# Swapping side chains on a minibinder for a single-stranded DNA-binding protein

The target is the single-stranded DNA-binding protein of Pectobacterium.

Target sequence: MSLLLQGKFLGARNREFTNNSGSYSFYELGVENLRPDGWGGQQSVQTAVRIPKKFVDAGILDKFQRLVGKNVLVPVWVDAYSGKNGATVQITLESDLIDVLPDQK

Starting binder: GLEISEEEYEFAIDLLNASYGDPEVKKAKYKLIDLSFKKEDDGTIIFTKEGVKYFQENEDKLPIRLSNAFVILIPRIYNQ

A model of the two together, with the target as the first chain:
């Protein structure tokens, strides 16, 4: 089952983790949505979507410059892991077919 | 390798076990677990650089739910 995350494309960032045993990094993209704040205004809610290595290796990051600020549809997996230590959610890019929609207002 | 607590290890195993259970995922999961965690005779648990290297080299060949689970572990273990 495919899910589509709709919102304003924020770009991608590298997340890097390093210690004396080694380093690891991955990329994520961001999608912004505005939600009512309960006082007549709005608040920004950002969703991070992990970009699997296969898409990075295929050059998806080169496409992202032109997407920044645009209203997009991002195909995602939502993975939920439930165990005795609670639940964890991961949102991951499902394909590199990111569509651009007309601007919202 | 990086010494981790029993709590971190139990979280990691619990998370990796929660990935999908078909035979292909199960085989890949056991391989990744075996490479990534070393238990020493005194009970010390090491999160190995060999496991991370294997993951970096093979991420695109792993079942996606398993690779997602492993990526969740890295920030938690490396951030202490």
């Amino acid at each position: 089952m495919s899910l589509l995350l709709q919102g304003k494309f924020l770009g991608a960032r590298n997340r890097e983790f390093t210690n004396n045993s080694g380093s690891y990094s991955f990329y994520e993209l961001g999608v912004e949505n505005l939600r009512p704040d309960g006082w007549g205004g709005q608040q920004s809610v950002q969703t991070a979507v992990r970009i699997p290595k296969k898409f990075v290796d295929a050059g998806i990051l080169d496409k992202f410059q032109r997407l920044v600020g645009k209203n997009v549809l991002v195909p995602v997996w939502v993975d939920a892991y439930s165990g005795k230590n609670g639940a964890t959610v991961q949102i991951t890019l499902e394909s590199d077919l990111i569509d651009v929609l007309p601007d919202q207002k | 390798g990086l010494e981790i607590s029993e709590e971190e290890y139990e979280f990691a195993i619990d998370l990796l076990n929660a990935s999908y259970g078909d035979p292909e995922v199960k085989k890949a999961k056991y391989k990744l677990i075996d490479l990534s965690f070393k238990k020493e005779d005194d009970g010390t648990i090491i999160f190995t650089k060999e496991g991370v290297k294997y993951f970096q080299e093979n991420e695109d060949k792993l079942p996606i739910r398993l690779s997602n689970a492993f990526v969740i572990l890295i920030p938690r273990i490396y951030n202490q």

All structures and binding outcomes here are computed predictions, not measurements.

## Step 1

Problem: The starting binder is the first reference, the design to beat. Could L2A and P75E cost it some predicted grip?

Solution: No, the modelled grip tightens, and this variant becomes the reference. In the binder's opening loop, A2 keeps the backbone hydrogen bond to target S21. On helix 4, E75 rests against target F17 as proline did and adds a salt bridge to target R15. That charge pairing plausibly helps, though neither swap is tested alone.

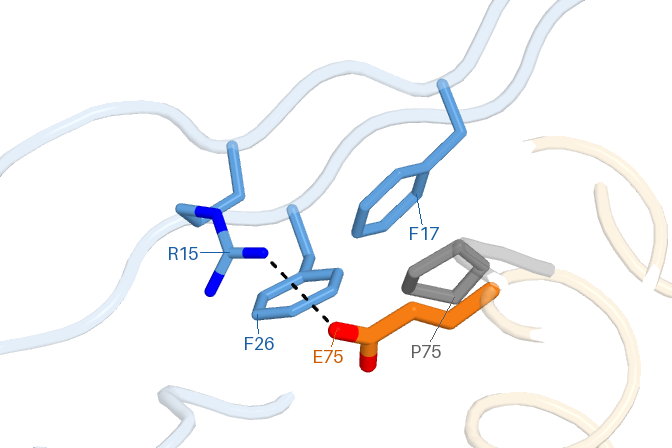
P75E near target R15, F17 and F26, with the old side chain gray, the new one orange and target residues blue. The close-ups each come from a single predicted structure, whose polar contacts are dashed; some don't hold up in repeat predictions, and the text doesn't count them.

## Step 2

Problem: Is the variant with A18K, R65Q, V71A and E75Q predicted to improve on the reference?

Solution: No, it is a predicted setback, and the reference stays. No reliable bound structure emerges, so only the old contacts offer clues. Glutamines lack the charges that paired binder R65 with target D79 and binder E75 with target R15. Alanine at 71 offers less surface to target Y24, F26 and R50.

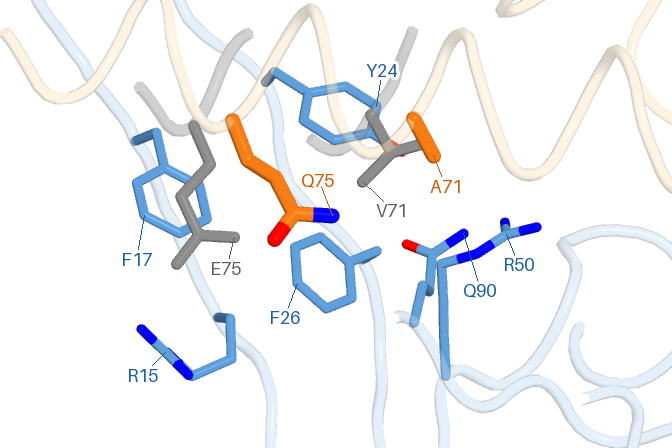
E75Q and V71A near target R15, F17, Y24, F26 and R50.

## Step 3

Problem: Are E59F and Y78H bad news for predicted binding?

Solution: Yes, predicted binding suffers badly, and the pair is dropped. On helix 3, E59 hydrogen-bonds to target Y24 and lies against target K53, a polar setting that may suit phenylalanine poorly. Binder Y78 covers target F17 and the adjoining loop. The variant's placement is uncertain, and either swap could be responsible.

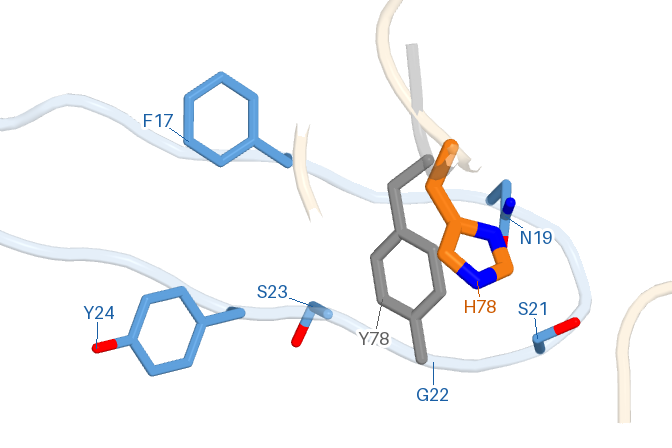
Y78H laid onto the reference pose, near target F17, N19 and G22.

## Step 4

Problem: What do A18Q and Y78H do to predicted affinity?

Solution: Predicted affinity increases greatly, and both swaps are kept. On helix 1, alanine hardly reached target Y81, whereas Q18 rests on it and hydrogen-bonds to target S82. H78 keeps a ring against target F17 while adding hydrogen bonds to target N19 and the G22 backbone. Binder G1 and F47 also engage that target loop, although E75 loses its salt bridge. The swaps share the credit, but histidine's success here points to E59F as the likelier trouble in step 3.

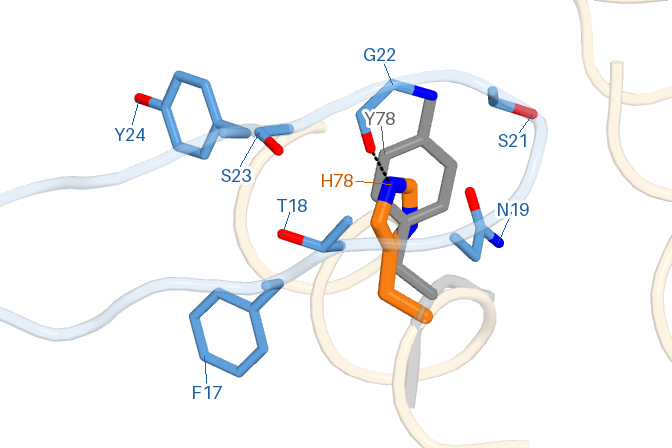
Y78H near target F17, T18, N19 and G22.

## Step 5

Problem: Do G1Q, V52T, E59W and R65N leave predicted affinity intact?

Solution: No, predicted affinity drops steeply, and the reference stands. The complex cannot be modelled with confidence. In the reference, binder E59 and R65 form salt bridges with target R50 and D79, respectively. Neither tryptophan nor asparagine is charged, which may explain part of the loss.

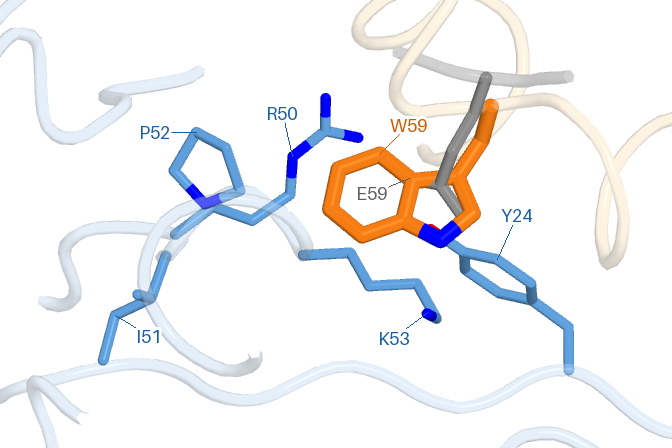
E59W near target Y24, R50 and K53.

## Step 6

Problem: Are Q56L and E59R a help, a hindrance or neither for predicted binding?

Solution: They are a large predicted hindrance and are discarded. The variant has no dependable pose. Leucine cannot make the side-chain hydrogen bond from binder Q56 to the target S23 backbone, and arginine at 59 may be repelled by target R50 and K53.

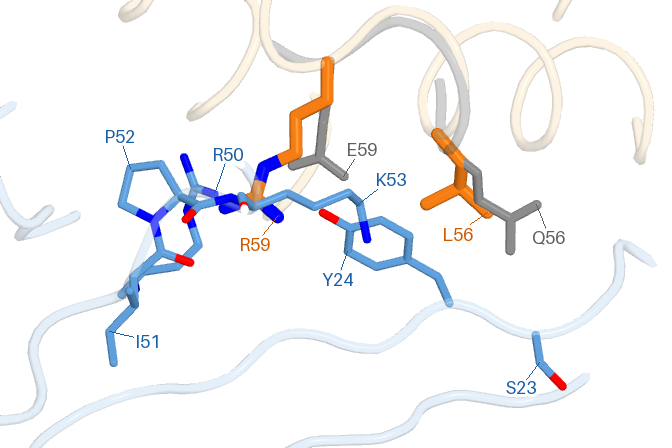
Q56L and E59R laid onto the reference pose, near target S23, Y24, R50 and K53.

## Step 7

Problem: Could E59K and I64K cost the binder some modelled grip?

Solution: Yes, the modelled grip loosens sharply, so neither is kept. K59 still hydrogen-bonds to target Y24 but forfeits the salt bridge to target R50. Its neighbor D60 loses contact with target K53 and K54, while K64 on helix 4 reaches target W77. Two added positive charges probably sit poorly beside this basic patch.

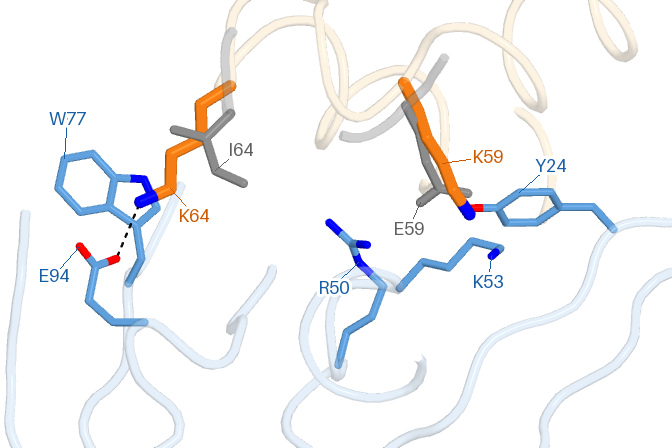
E59K and I64K near target Y24, R50, K53 and W77.

## Step 8

Problem: Is the variant with N68S and V71E expected to improve on the reference?

Solution: No, it is predicted to fall far behind and is set aside, with its docking unresolved. On helix 4, N68 hydrogen-bonds to target R50, D79 and T92, a network serine is probably too short to span. Glutamate at 71 would put a charge against the rings of target Y24 and F26, a cost that nearby target R50 may not offset.

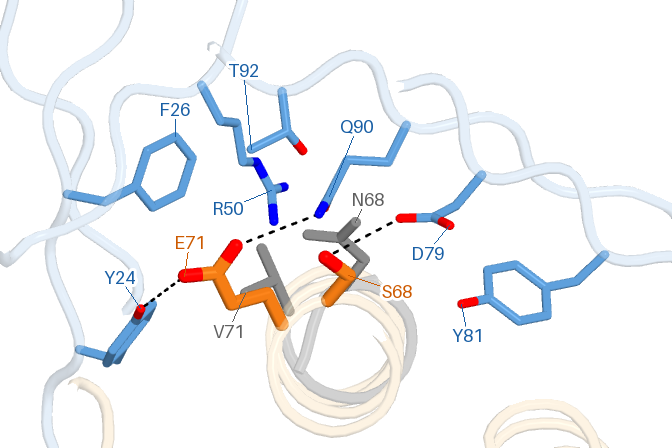
N68S and V71E near target Y24, F26, R50, D79 and T92.

## Step 9

Problem: Are G1N, A2L, D14N and F55V bad news for computed binding?

Solution: Yes, computed binding suffers, and the reference is unchanged. Binder positions 1 and 2 keep their backbone hydrogen bonds, and N14 gains one to the target S82 backbone. On helix 3, the smaller V55 still touches target Y24, but E59 lets go of that ring and Q56 shifts its bond from target S23 to S25. A disturbed fit around this tyrosine is one possible cause.

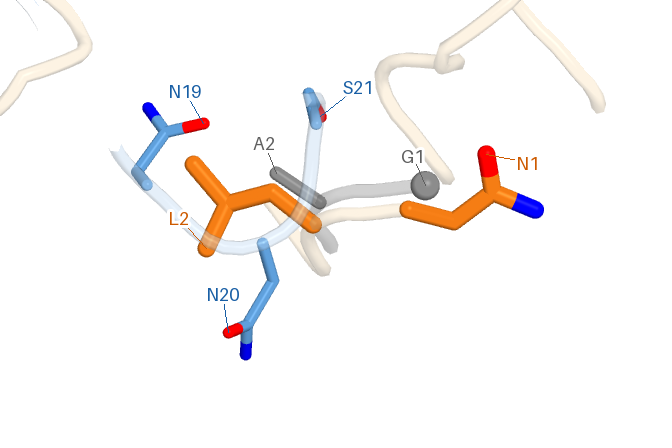
A2L and G1N near target N19, N20 and S21.

## Step 10

Problem: How do G1S, F47I, I77Y and N79Q affect predicted affinity?

Solution: Predicted affinity decreases greatly, and none is retained. In the reference, binder G1, F47 (on strand 2) and N79 contact target N20, S21 and F17, respectively, while I77 grazes target N19. The swaps thus surround one target loop, but without a trustworthy pose the cause remains unclear.

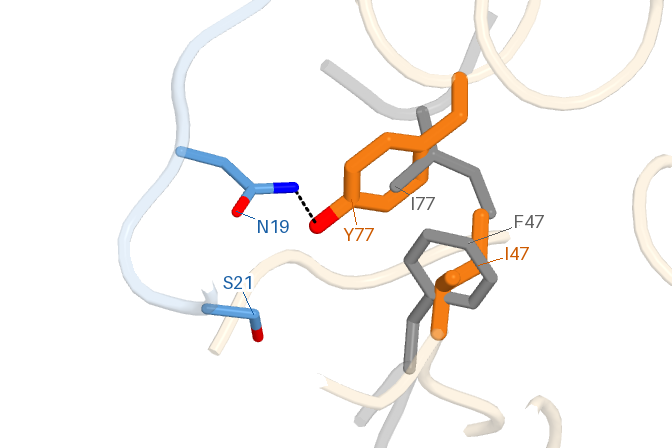
I77Y and F47I near target N19 and S21.

## Step 11

Problem: Do D14N and I72V leave modelled affinity intact?

Solution: No, modelled affinity drops sharply, and the reference holds. On helix 1, N14 finds no lasting partner. On helix 4, the shorter V72 stays on target Y81 but trades target T88 for Q90. Binder Q18 and R65 lose hydrogen bonds to the target backbone, and E59 loses its salt bridge. The local contacts do not explain why such modest swaps reach so far.

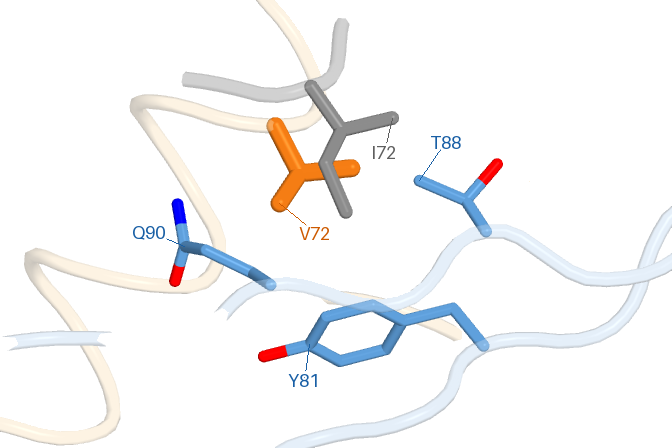
I72V near target Y81, T88 and Q90.

## Step 12

Problem: What is the predicted verdict on R65E and I77L: help, hindrance or neither?

Solution: They are a predicted hindrance and are dropped. E65 keeps its own backbone's hydrogen bond to target Y81 but loses arginine's packing on that ring, its bond to target A80 and its salt bridge to target D79. Setting acid beside acid probably outweighs the new backbone bond from L77 to target N19.

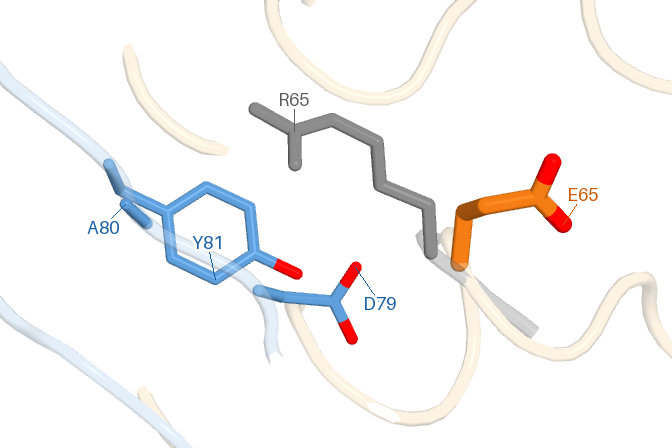
R65E near target D79, A80 and Y81.

## Step 13

Problem: Could K49D, R65S, I72F and I77A weaken the predicted grip?

Solution: Yes, the predicted grip loosens greatly, and the reference remains. No convincing complex is found. Serine at 65 cannot form the salt bridge to target D79, and phenylalanine at 72 may crowd target Y81 and T88. Replacing binder K49, which leans on target S21, could also contribute.

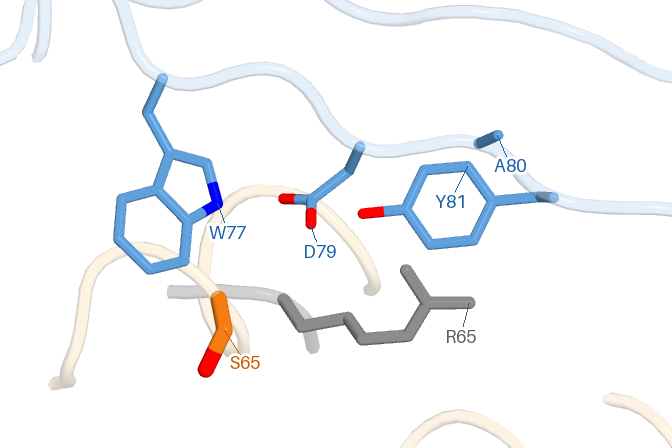
R65S near target W77, D79, A80 and Y81.

## Step 14

Problem: Are G1Q, A2K, Q18N and A69R predicted to improve on the reference?

Solution: No, they bring a large predicted decline and are discarded. On helix 4, R69 gains a salt bridge to target D79 and a hydrogen bond to target A80, but binder R65 loses its bonds to target A80 and Y81, suggesting that the arginines compete. The shorter N18 no longer bonds to target S82, and the binder's first two residues lose their bonds to target N20 and S21.

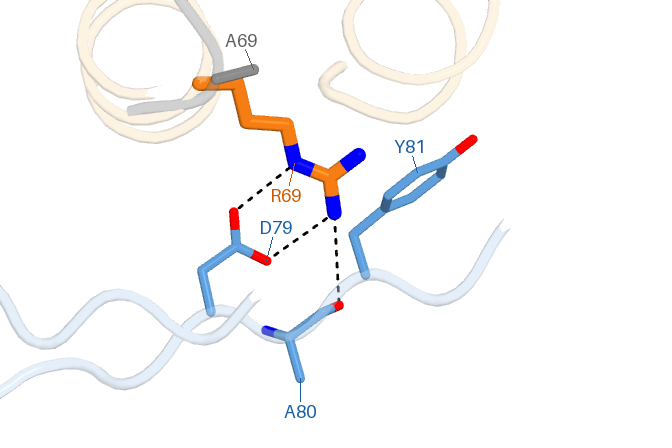
A69R near target D79, A80 and Y81.

## Step 15

Problem: Are V52L, I64Y, S67Q and V71I bad news for predicted binding?

Solution: No, good news: predicted binding rises, and all four enter the reference. L52 on helix 3 settles against target S21, G22 and Y24, where valine only skimmed the surface. Y64, replacing a scarcely engaged isoleucine, lies against target P52, W77 and T92 and hydrogen-bonds to the target L93 backbone. Q67 gains a hydrogen bond to target R50, and I71 keeps valine's partners. Larger side chains seem to fill unused space, together outweighing the loss of binder E59's salt bridge.

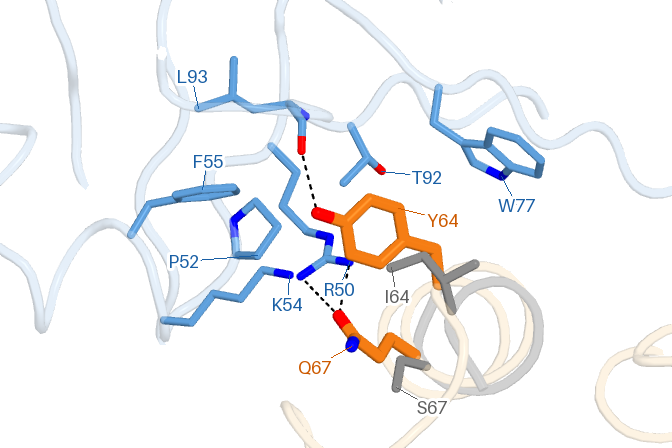
I64Y and S67Q near target R50, P52, W77, T92 and L93.

## Step 16

Problem: What is the effect of E59W, Y64Q, R65N and N68Q on computed affinity?

Solution: Computed affinity decreases steeply, so none carries forward. The binding geometry is uncertain, but every swap replaces a well-connected residue. Position 64 loses its ring against target W77, and 59 and 65 lose their charges. Even the extra methylene at 68 may misalign the amide among target R50, D79 and T92.

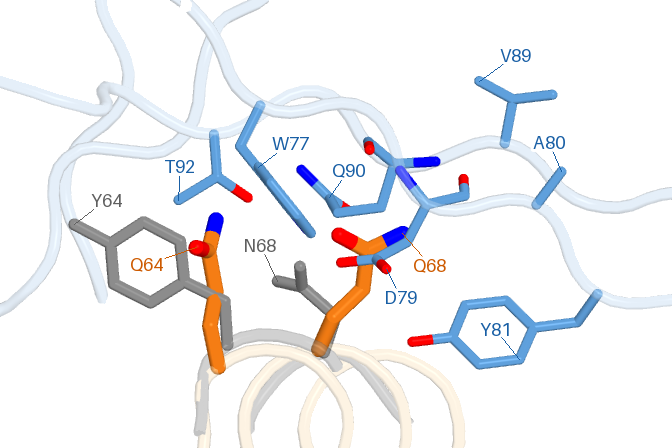
N68Q and Y64Q laid onto the reference pose, near target W77, D79, Q90 and T92.

## Step 17

Problem: Does predicted affinity stay intact with E59F and E75I?

Solution: No, predicted affinity drops a long way, and the reference stays. Although the variant cannot be placed reliably, nonpolar side chains can supply neither E59's hydrogen bond to target Y24 nor E75's salt bridge to target R15. Removing two acids may also weaken attraction to the target's basic residues.

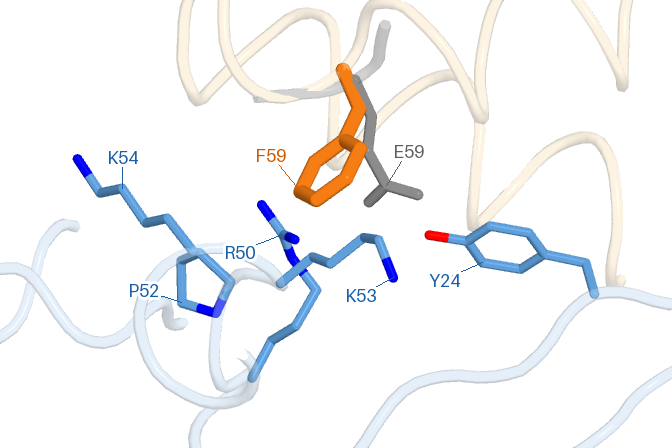
E59F laid onto the reference pose, near target Y24, R50 and K53.

## Step 18

Problem: Do Y30E and I72L help predicted binding, hinder it or neither?

Solution: Neither, really: predicted binding is about the same, so the reference is retained. Position 30 on helix 2 has no stable contact in either form. L72 keeps isoleucine's packing on target Y81 and T88 and also reaches target Q90, while binder G1 loses its hydrogen bond and E75 its salt bridge. A nonpolar side chain of the same size appears acceptable at 72.

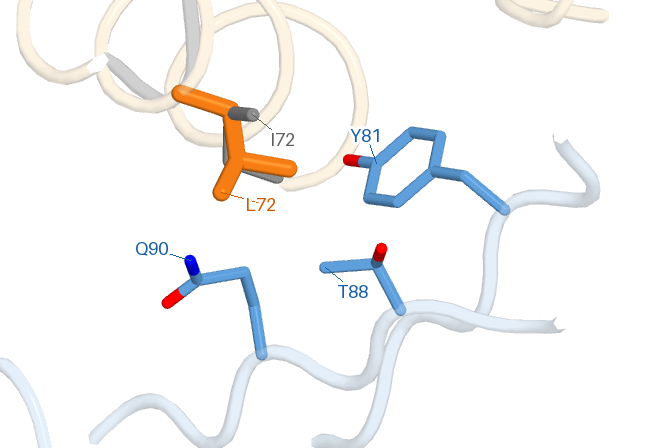
I72L near target Y81, T88 and Q90.

## Step 19

Problem: Could A2Y, L15I, I71W and I74G cost the binder some expected grip?

Solution: Yes, the expected grip loosens severely, and the swaps are dropped. No clear pose emerges. Tryptophan at 71 may be too bulky for the space beside target Y24, F26 and R50. Glycine at 74 removes a side chain from target Y24 and may destabilize helix 4, while L15I reshapes a residue touching target Y81.

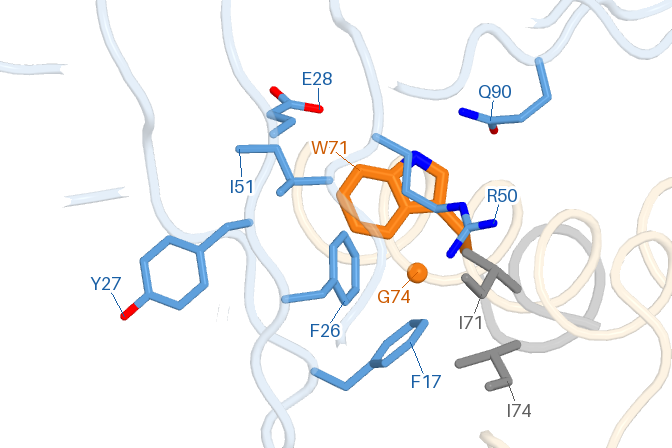
I71W and I74G near target F17, F26 and R50.

## What this target wants from a binder

The best design comes from step 15 and is predicted to bind far better than the start, with a confidently modelled interface. It carries L2A, A18Q, V52L, I64Y, S67Q, V71I, P75E and Y78H.

Final binder: GAEISEEEYEFAIDLLNQSYGDPEVKKAKYKLIDLSFKKEDDGTIIFTKEGLKYFQENEDKLPYRLQNAFIILIERIHNQ

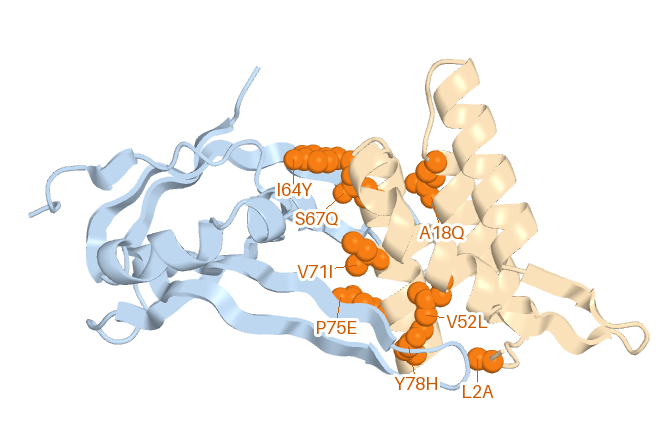
The final complex, with the target pale blue, the binder pale orange and side chains that differ from the start as orange spheres.

The predictions favor covering the target's aromatic residues, mainly from helices 3 and 4. Nonpolar binder L52, F55, I71 and I74 surround target Y24. Binder L15, a small A69 and isoleucine or leucine at 72 meet target Y81, and a tyrosine at 64 reaches target W77.

Around that packing, they favor matched polar groups: arginine at 65 for target D79, asparagine at 68 for target R50, D79 and T92, and glutamates at 59 and 75 near target K53 and R15. Glutamines at 18 and 67 and histidine at 78 add hydrogen bonds to target S82, R50 and N19, respectively.

They disfavor basic or aromatic residues at 59, replacing R65 or N68, and tiny, charged or very bulky residues at 71. Because every swap comes with others, these preferences are inferred from combinations, with the most repeated support for keeping binder E59 and R65.